The target was the bacterial twitching motility protein PilT: MRVLLDTHTFLWWISNDTRLSSRALEVISNGNNELLLSAASGWEIAIKVRLGRLQLPYEPERFIPEQLVINAIQSLPIKISHALHTYSLPIYHRDPFDRIIIAQAQLEGLPILTSDPQIAKYKVEIIW

The starting antibody Fv, numbered sequentially along each chain, was: VH: EVQLVQSGAEVKKPGESLKISCKGSGYTFTQYFIGWVRQMPGKGLEWMGIIYAYSDFTSYSPSFQGQVTISADKSISTAYLQWSSLKASDTAMYYCARTRWLVFIGLIFDYWGQGTLVTVSS VL: QSVLTQPPSVSGAPGQRVTISCTGSSSNIAGGASVHWYQQLPGTAPKLLIYGNNKRPSGVPDRFSGSKSGTSASLAITGLQSEDEADYYCQSYDNKNFIQVFGGGTKLTVL

Structure prediction before any mutation:
Amino acid sequence: MRVLLDTHTFLWWISNDTRLSSRALEVISNGNNELLLSAASGWEIAIKVRLGRLQLPYEPERFIPEQLVINAIQSLPIKISHALHTYSLPIYHRDPFDRIIIAQAQLEGLPILTSDPQIAKYKVEIIW
Amino acid sequence: EVQLVQSGAEVKKPGESLKISCKGSGYTFTQYFIGWVRQMPGKGLEWMGIIYAYSDFTSYSPSFQGQVTISADKSISTAYLQWSSLKASDTAMYYCARTRWLVFIGLIFDYWGQGTLVTVSS
Amino acid sequence: QSVLTQPPSVSGAPGQRVTISCTGSSSNIAGGASVHWYQQLPGTAPKLLIYGNNKRPSGVPDRFSGSKSGTSASLAITGLQSEDEADYYCQSYDNKNFIQVFGGGTKLTVL
């Protein structure tokens, strides 16, 4: 199956964090699944590193692409239709990166691999 | 038990090359970074750079960029620090440290090697 | 000059409390980066003492504690013992160059 990772799930996977559920580990480890990371997650990472809220082992522009290759994760670009679709989403929370990821998931027909209860409020398939 | 064992002390002359080693055991070497730290005689700790053992990607402090080469051989769980041409100012204690990346906390040096004393003199 | 500023030395009598400061800038501590502390006993390699501002690894006595506020972090040692005589270093992340930085170190003398 094709699965969209939210930002935290991606970071927990590449850092070997124990907060990943057994189901999330199973999905990510299965070579038959296509894993996707939104460009919105890349943007969120860049902002958090700049603000000192996230610390990567080295430059984001080197580290993140390396991790995508190592883990066979494909990037999902943001189309203007994804951005505009956020207008139609209910306002359950204000995180603009989550809202773009949710819009992408709805339009591309993707489940989201996430533990975030805010994302679970939207009409998207959640895996966790 | 996690251990980092470094190669023995070195006495060199200016202009000579040198490669010192740091062998990790008791953990999965490719799951961690190795950092290198210099301590000049009577001085504090200076971060030199890190290597991600899985991919061989390196990052250097600006002060050490182009001055040393950090590398690893993951088949023998060993990281290296290398000079192509030593200077007397390279006389120092050199530590390797296992570097753990914790999401939202940062990079920590949780286990250290015993150090390698490098002396460069005529 | 160190990116993180520590006093060169501090001293205290056995049983007393001492603190060691670590001051940074907007590109590190003041910008939200966590602070970690290392103890280097004479003639030995450094050891991790405190990480993530205030967390103790297993085996570190609870008389060692850390805190962070604004531009600065502090290591506190209570019930000072002669074996605490060492050099102490803070370390943090600097987002200007995506590097790790150490403070200049603080020599603790037990009187």

All structures and binding effects described here, however plausible, were predicted rather than measured.

The first candidate carried heavy-chain S59E in CDR-H2 and was predicted to bind worse than the starting design. The serine had rested against target Y58. A negative charge may have been unwelcome beside that ring and nearby target E59, but the variant could not be placed reliably, so this remained conjecture.

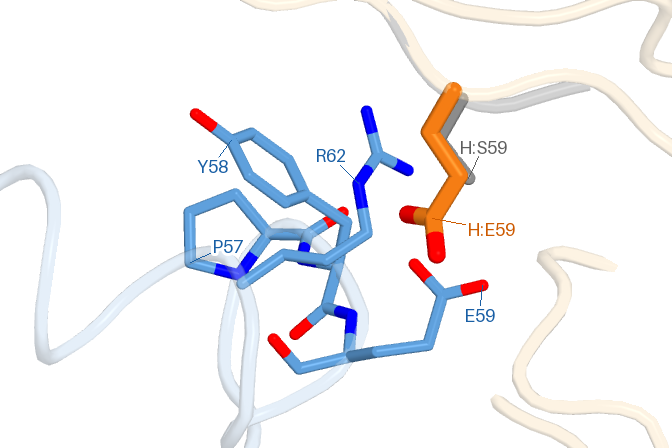
Heavy-chain S59E laid onto the earlier pose, with the old side chain gray, the new one orange, and target P57, Y58, E59 and R62 blue. The close-ups each come from a single predicted structure, whose polar contacts are dashed; the text counts only contacts that most of the models share.

Heavy-chain V103P, in CDR-H3, scored far above the start and became the running best. Valine had packed against target L11 and W12, whereas proline met target S15 and formed a backbone-to-backbone hydrogen bond with target Q55. Proline's ring restricts its own backbone, and it probably held the loop in a shape that suited this surface.

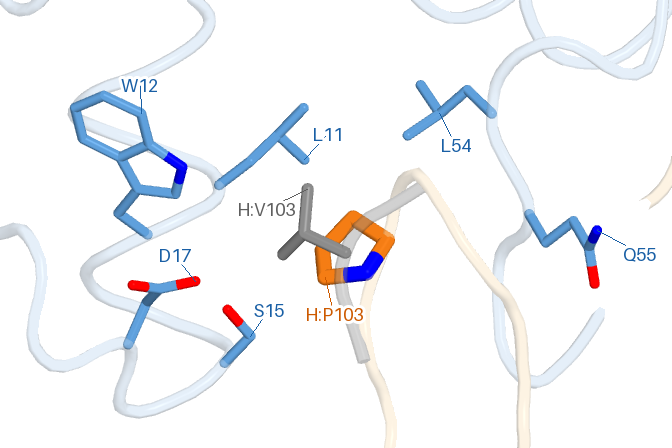
Heavy-chain V103P among target L11, W12, S15 and Q55.

Together, heavy-chain S59W, W101Y and F104R were expected to reduce affinity sharply. In the running best, S59 touched target Y58, and F104 lay against target H8, L11 and L54. Heavy-chain W101 contacted target I14, S15, L56, P57 and F63 and hydrogen-bonded to the target Q55 backbone. Shrinking that ring or bringing charge to the leucines could have been costly, but the variant had no dependable pose, and no single replacement could be blamed.

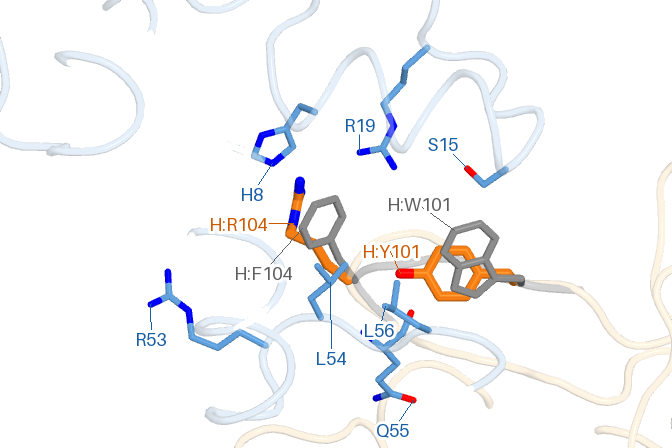
Heavy-chain W101Y and F104R laid onto the earlier pose, near target H8, S15, L54, Q55 and L56.

With heavy-chain F33Y in CDR-H1, the next candidate was predicted to bind more tightly and became the running best. Both rings packed against target P57, so the direct contact did not explain the gain. Nearby, heavy-chain S55 and F57 picked up target I70, while F57 left target Y58 and R62, suggesting that the added hydroxyl acted indirectly.

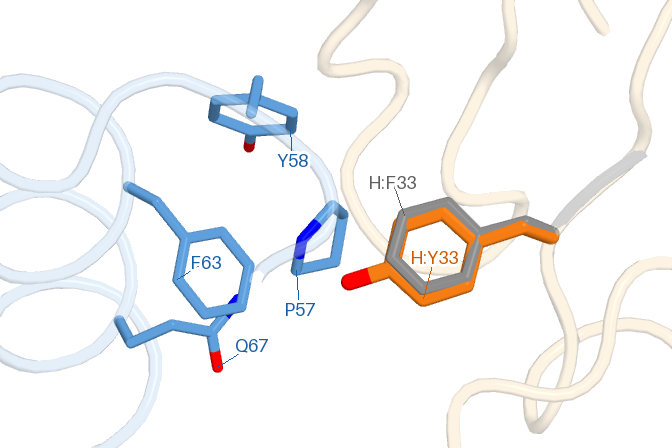
Heavy-chain F33Y beside target P57, Y58, F63 and Q67.

Light-chain Y93S, in CDR-L3, left predicted affinity about the same and was not kept. Tyrosine had leaned on target Q55, which serine only grazed. Hydrogen bonds appeared from light-chain N95 to target Q55 and from heavy-chain S55 to target E66, while that from heavy-chain T58 to target R62 disappeared. Either the ring contributed little or these shifts offset its loss.

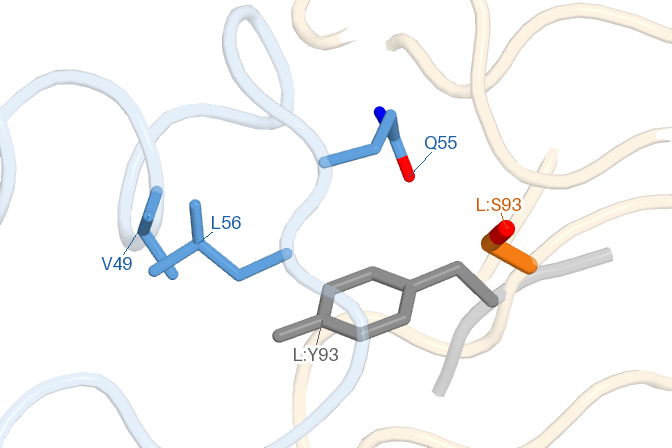
Light-chain Y93S near target V49, Q55 and L56.

Heavy-chain Y33V scored far below the running best. Tyrosine had covered target P57, but valine made no lasting contact with the target, and new packing elsewhere, including heavy-chain F57 against target Y58 and R62, did not compensate. Aromatic faces stack well on proline, and a short, branched side chain probably could not reach it.

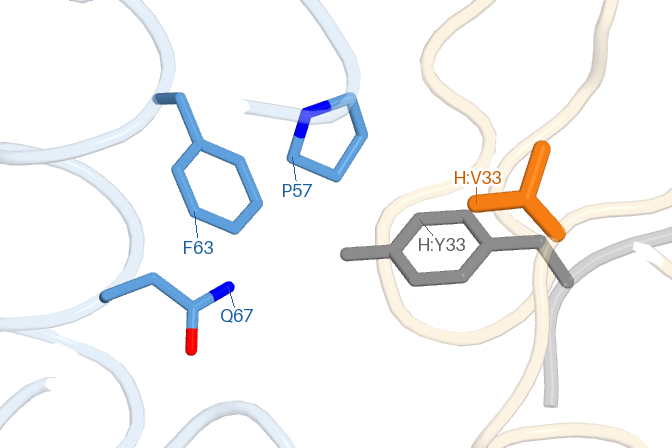
Heavy-chain Y33V with target P57, F63 and Q67.

Predicted binding was essentially unchanged by heavy-chain Q31N in CDR-H1, so glutamine stayed. Both amides packed against target N16. The shorter asparagine added a backbone hydrogen bond there without evident benefit, perhaps because such bonds must compete with water.

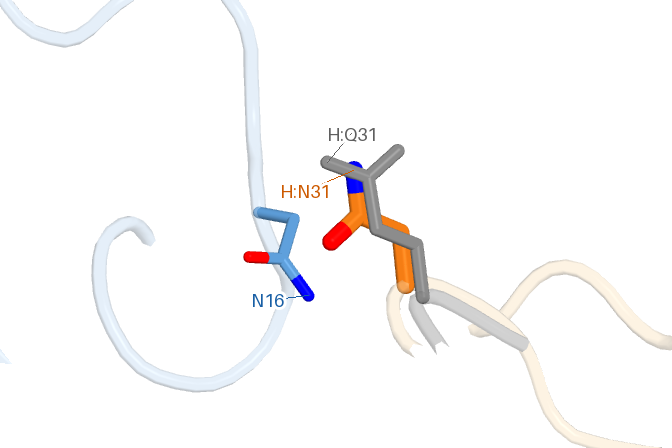
Heavy-chain Q31N next to target N16.

The CDR-H3 replacement heavy-chain G106W was expected to reduce affinity greatly. Glycine had only brushed target Q55, and the tryptophan variant gave no trustworthy pose. A residue with so little contact can still matter by leaving room or allowing an unusual backbone turn, and either role might have applied here.

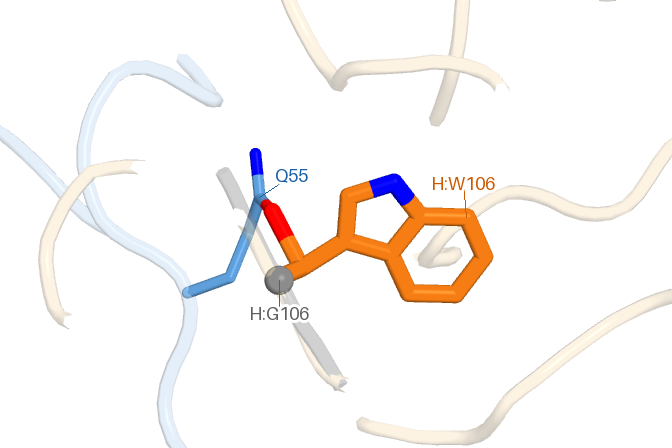
Heavy-chain G106W beside target Q55.

A candidate combining heavy-chain T58D and F104W with light-chain Y93S was predicted to bind better, and all three replacements entered the running best. Heavy-chain W104 kept phenylalanine's contacts with target H8, L11 and L54 and also reached target W12. Heavy-chain D58 lost threonine's backbone hydrogen bond to target R62, and light-chain S93 again scarcely met target Q55. Fuller coverage of a hydrophobic patch by the larger ring was a plausible cause, especially as Y93S alone had been neutral, but the heavy-chain replacements were never tested separately.

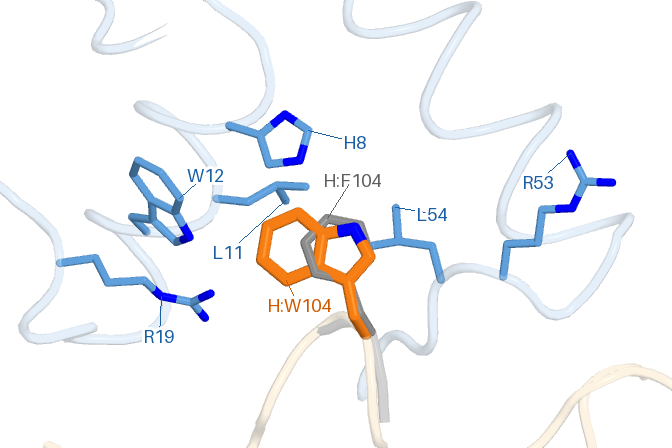
Heavy-chain F104W among target H8, L11, W12 and L54.

With heavy-chain P103S, the antibody was predicted to bind far more weakly. Serine touched target L11 but gave up proline's contact with target S15 and its backbone hydrogen bond to target Q55. Neighbouring heavy-chain W104 left target W12 and met target K48 and R53, as though a more flexible loop had settled differently.

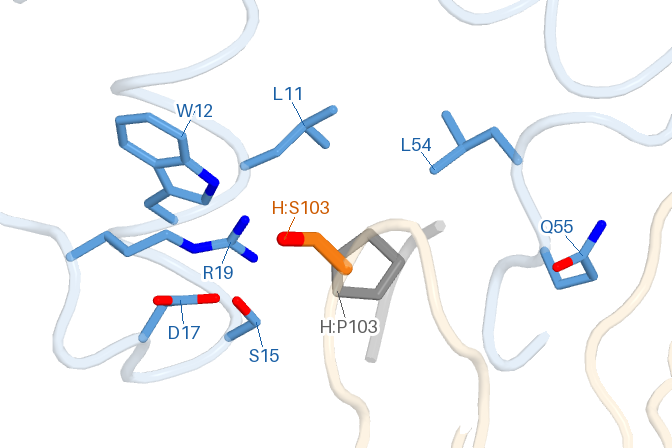
Heavy-chain P103S with target L11, W12, S15 and Q55.

Heavy-chain G106Y scored far below the running best. Glycine had made only glancing contact with target Q55, and no reliable pose emerged for tyrosine. The result echoed tryptophan's and suggested a need for space or backbone freedom, though small replacements went untested.

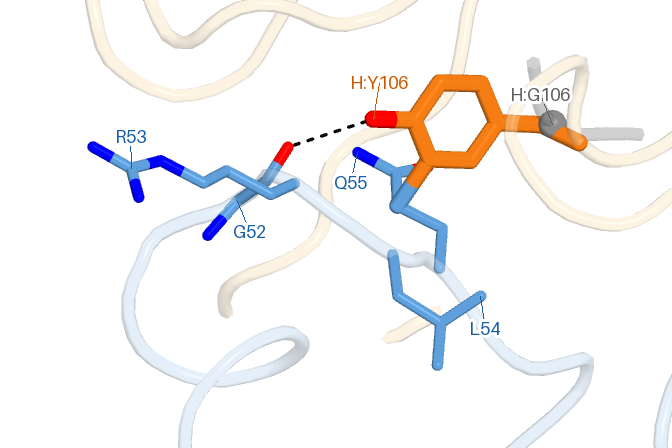
Heavy-chain G106Y near target G52, R53, L54 and Q55.

In CDR-H2, heavy-chain F57L scored about level with the running best and was not carried forward. Phenylalanine had packed against target Y58 and R62. Leucine lay against target Y58 and E66 and made a backbone hydrogen bond to Y58, which heavy-chain Y33 now also touched. A nonaromatic hydrophobic side chain apparently served equally well.

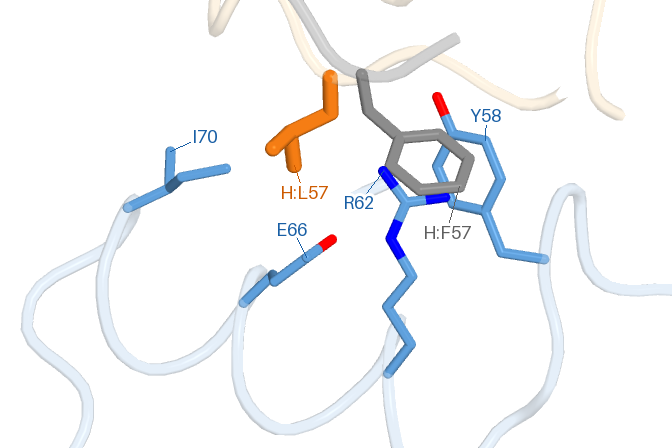
Heavy-chain F57L among target Y58, R62, E66 and I70.

Heavy-chain Y54F, in the same loop, made no appreciable difference to predicted affinity, and tyrosine was retained. Either ring sat against target I70, implying that the hydroxyl added little to this nonpolar contact.

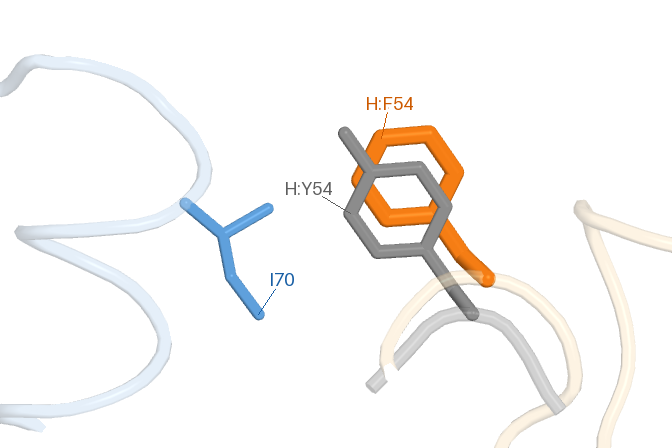
Heavy-chain Y54F beside target I70.

The candidate bearing heavy-chain P103I was predicted to bind much worse. Isoleucine preserved proline's contact with target S15 and the backbone hydrogen bond to target Q55, and added target L11 and L54. However, heavy-chain W104 lost target L11 and W12, and heavy-chain Q31 lost target N16. The hydrogen bond alone therefore could not explain proline's advantage, which more likely lay in shaping the loop and positioning its neighbours.

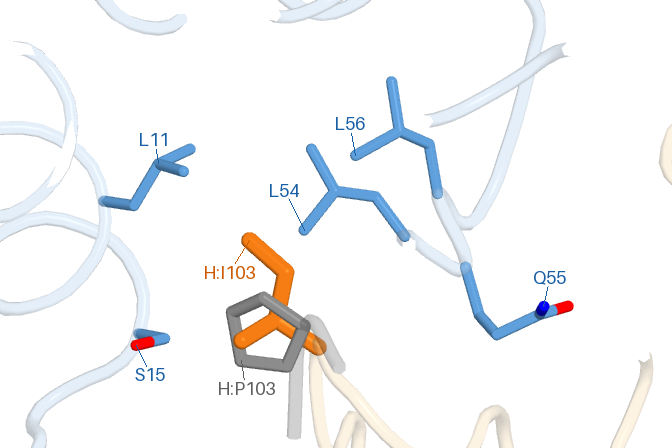
Heavy-chain P103I with target L11, S15, L54 and Q55.

The best design overall carried heavy-chain F33Y, T58D, V103P and F104W with light-chain Y93S. Its interface was modelled with confidence, and it was predicted to bind far more tightly than the start.

Its sequence was: VH: EVQLVQSGAEVKKPGESLKISCKGSGYTFTQYYIGWVRQMPGKGLEWMGIIYAYSDFDSYSPSFQGQVTISADKSISTAYLQWSSLKASDTAMYYCARTRWLPWIGLIFDYWGQGTLVTVSS VL: QSVLTQPPSVSGAPGQRVTISCTGSSSNIAGGASVHWYQQLPGTAPKLLIYGNNKRPSGVPDRFSGSKSGTSASLAITGLQSEDEADYYCQSSDNKNFIQVFGGGTKLTVL

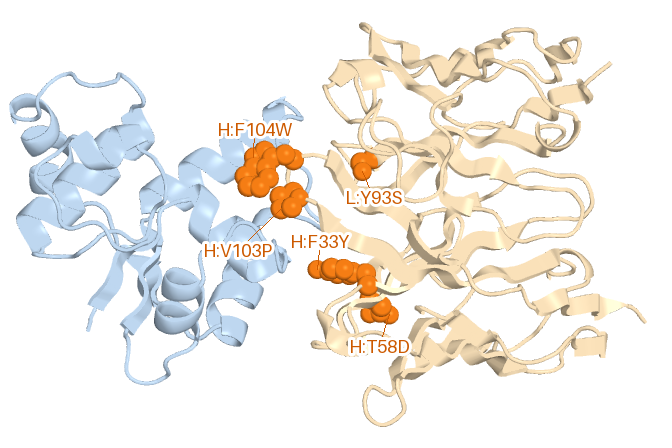
The final complex, with the target pale blue, the binder pale orange and side chains differing from the start as orange spheres.

The predictions favored a binder centred on CDR-H3. Heavy-chain W101 spanned target I14, S15, L56, P57 and F63, while a large aromatic at heavy-chain 104 covered the patch around target L11 and L54. Proline was strongly preferred at heavy-chain 103, and glycine over bulky rings at 106. Target P57 called for an aromatic at heavy-chain 33, preferably tyrosine. Heavy-chain L107 also touched target P57, and light-chain F98 met target V49 and Y58 through P60, though neither was varied.

There was more latitude elsewhere: glutamine or asparagine at heavy-chain 31, tyrosine or phenylalanine at 54, phenylalanine or leucine at 57, and tyrosine or serine at light-chain 93. On the heavy chain, the predictions argued against valine at 33, glutamate at 59, valine, serine or isoleucine at 103, tryptophan or tyrosine at 106, and the combination of S59W, W101Y and F104R.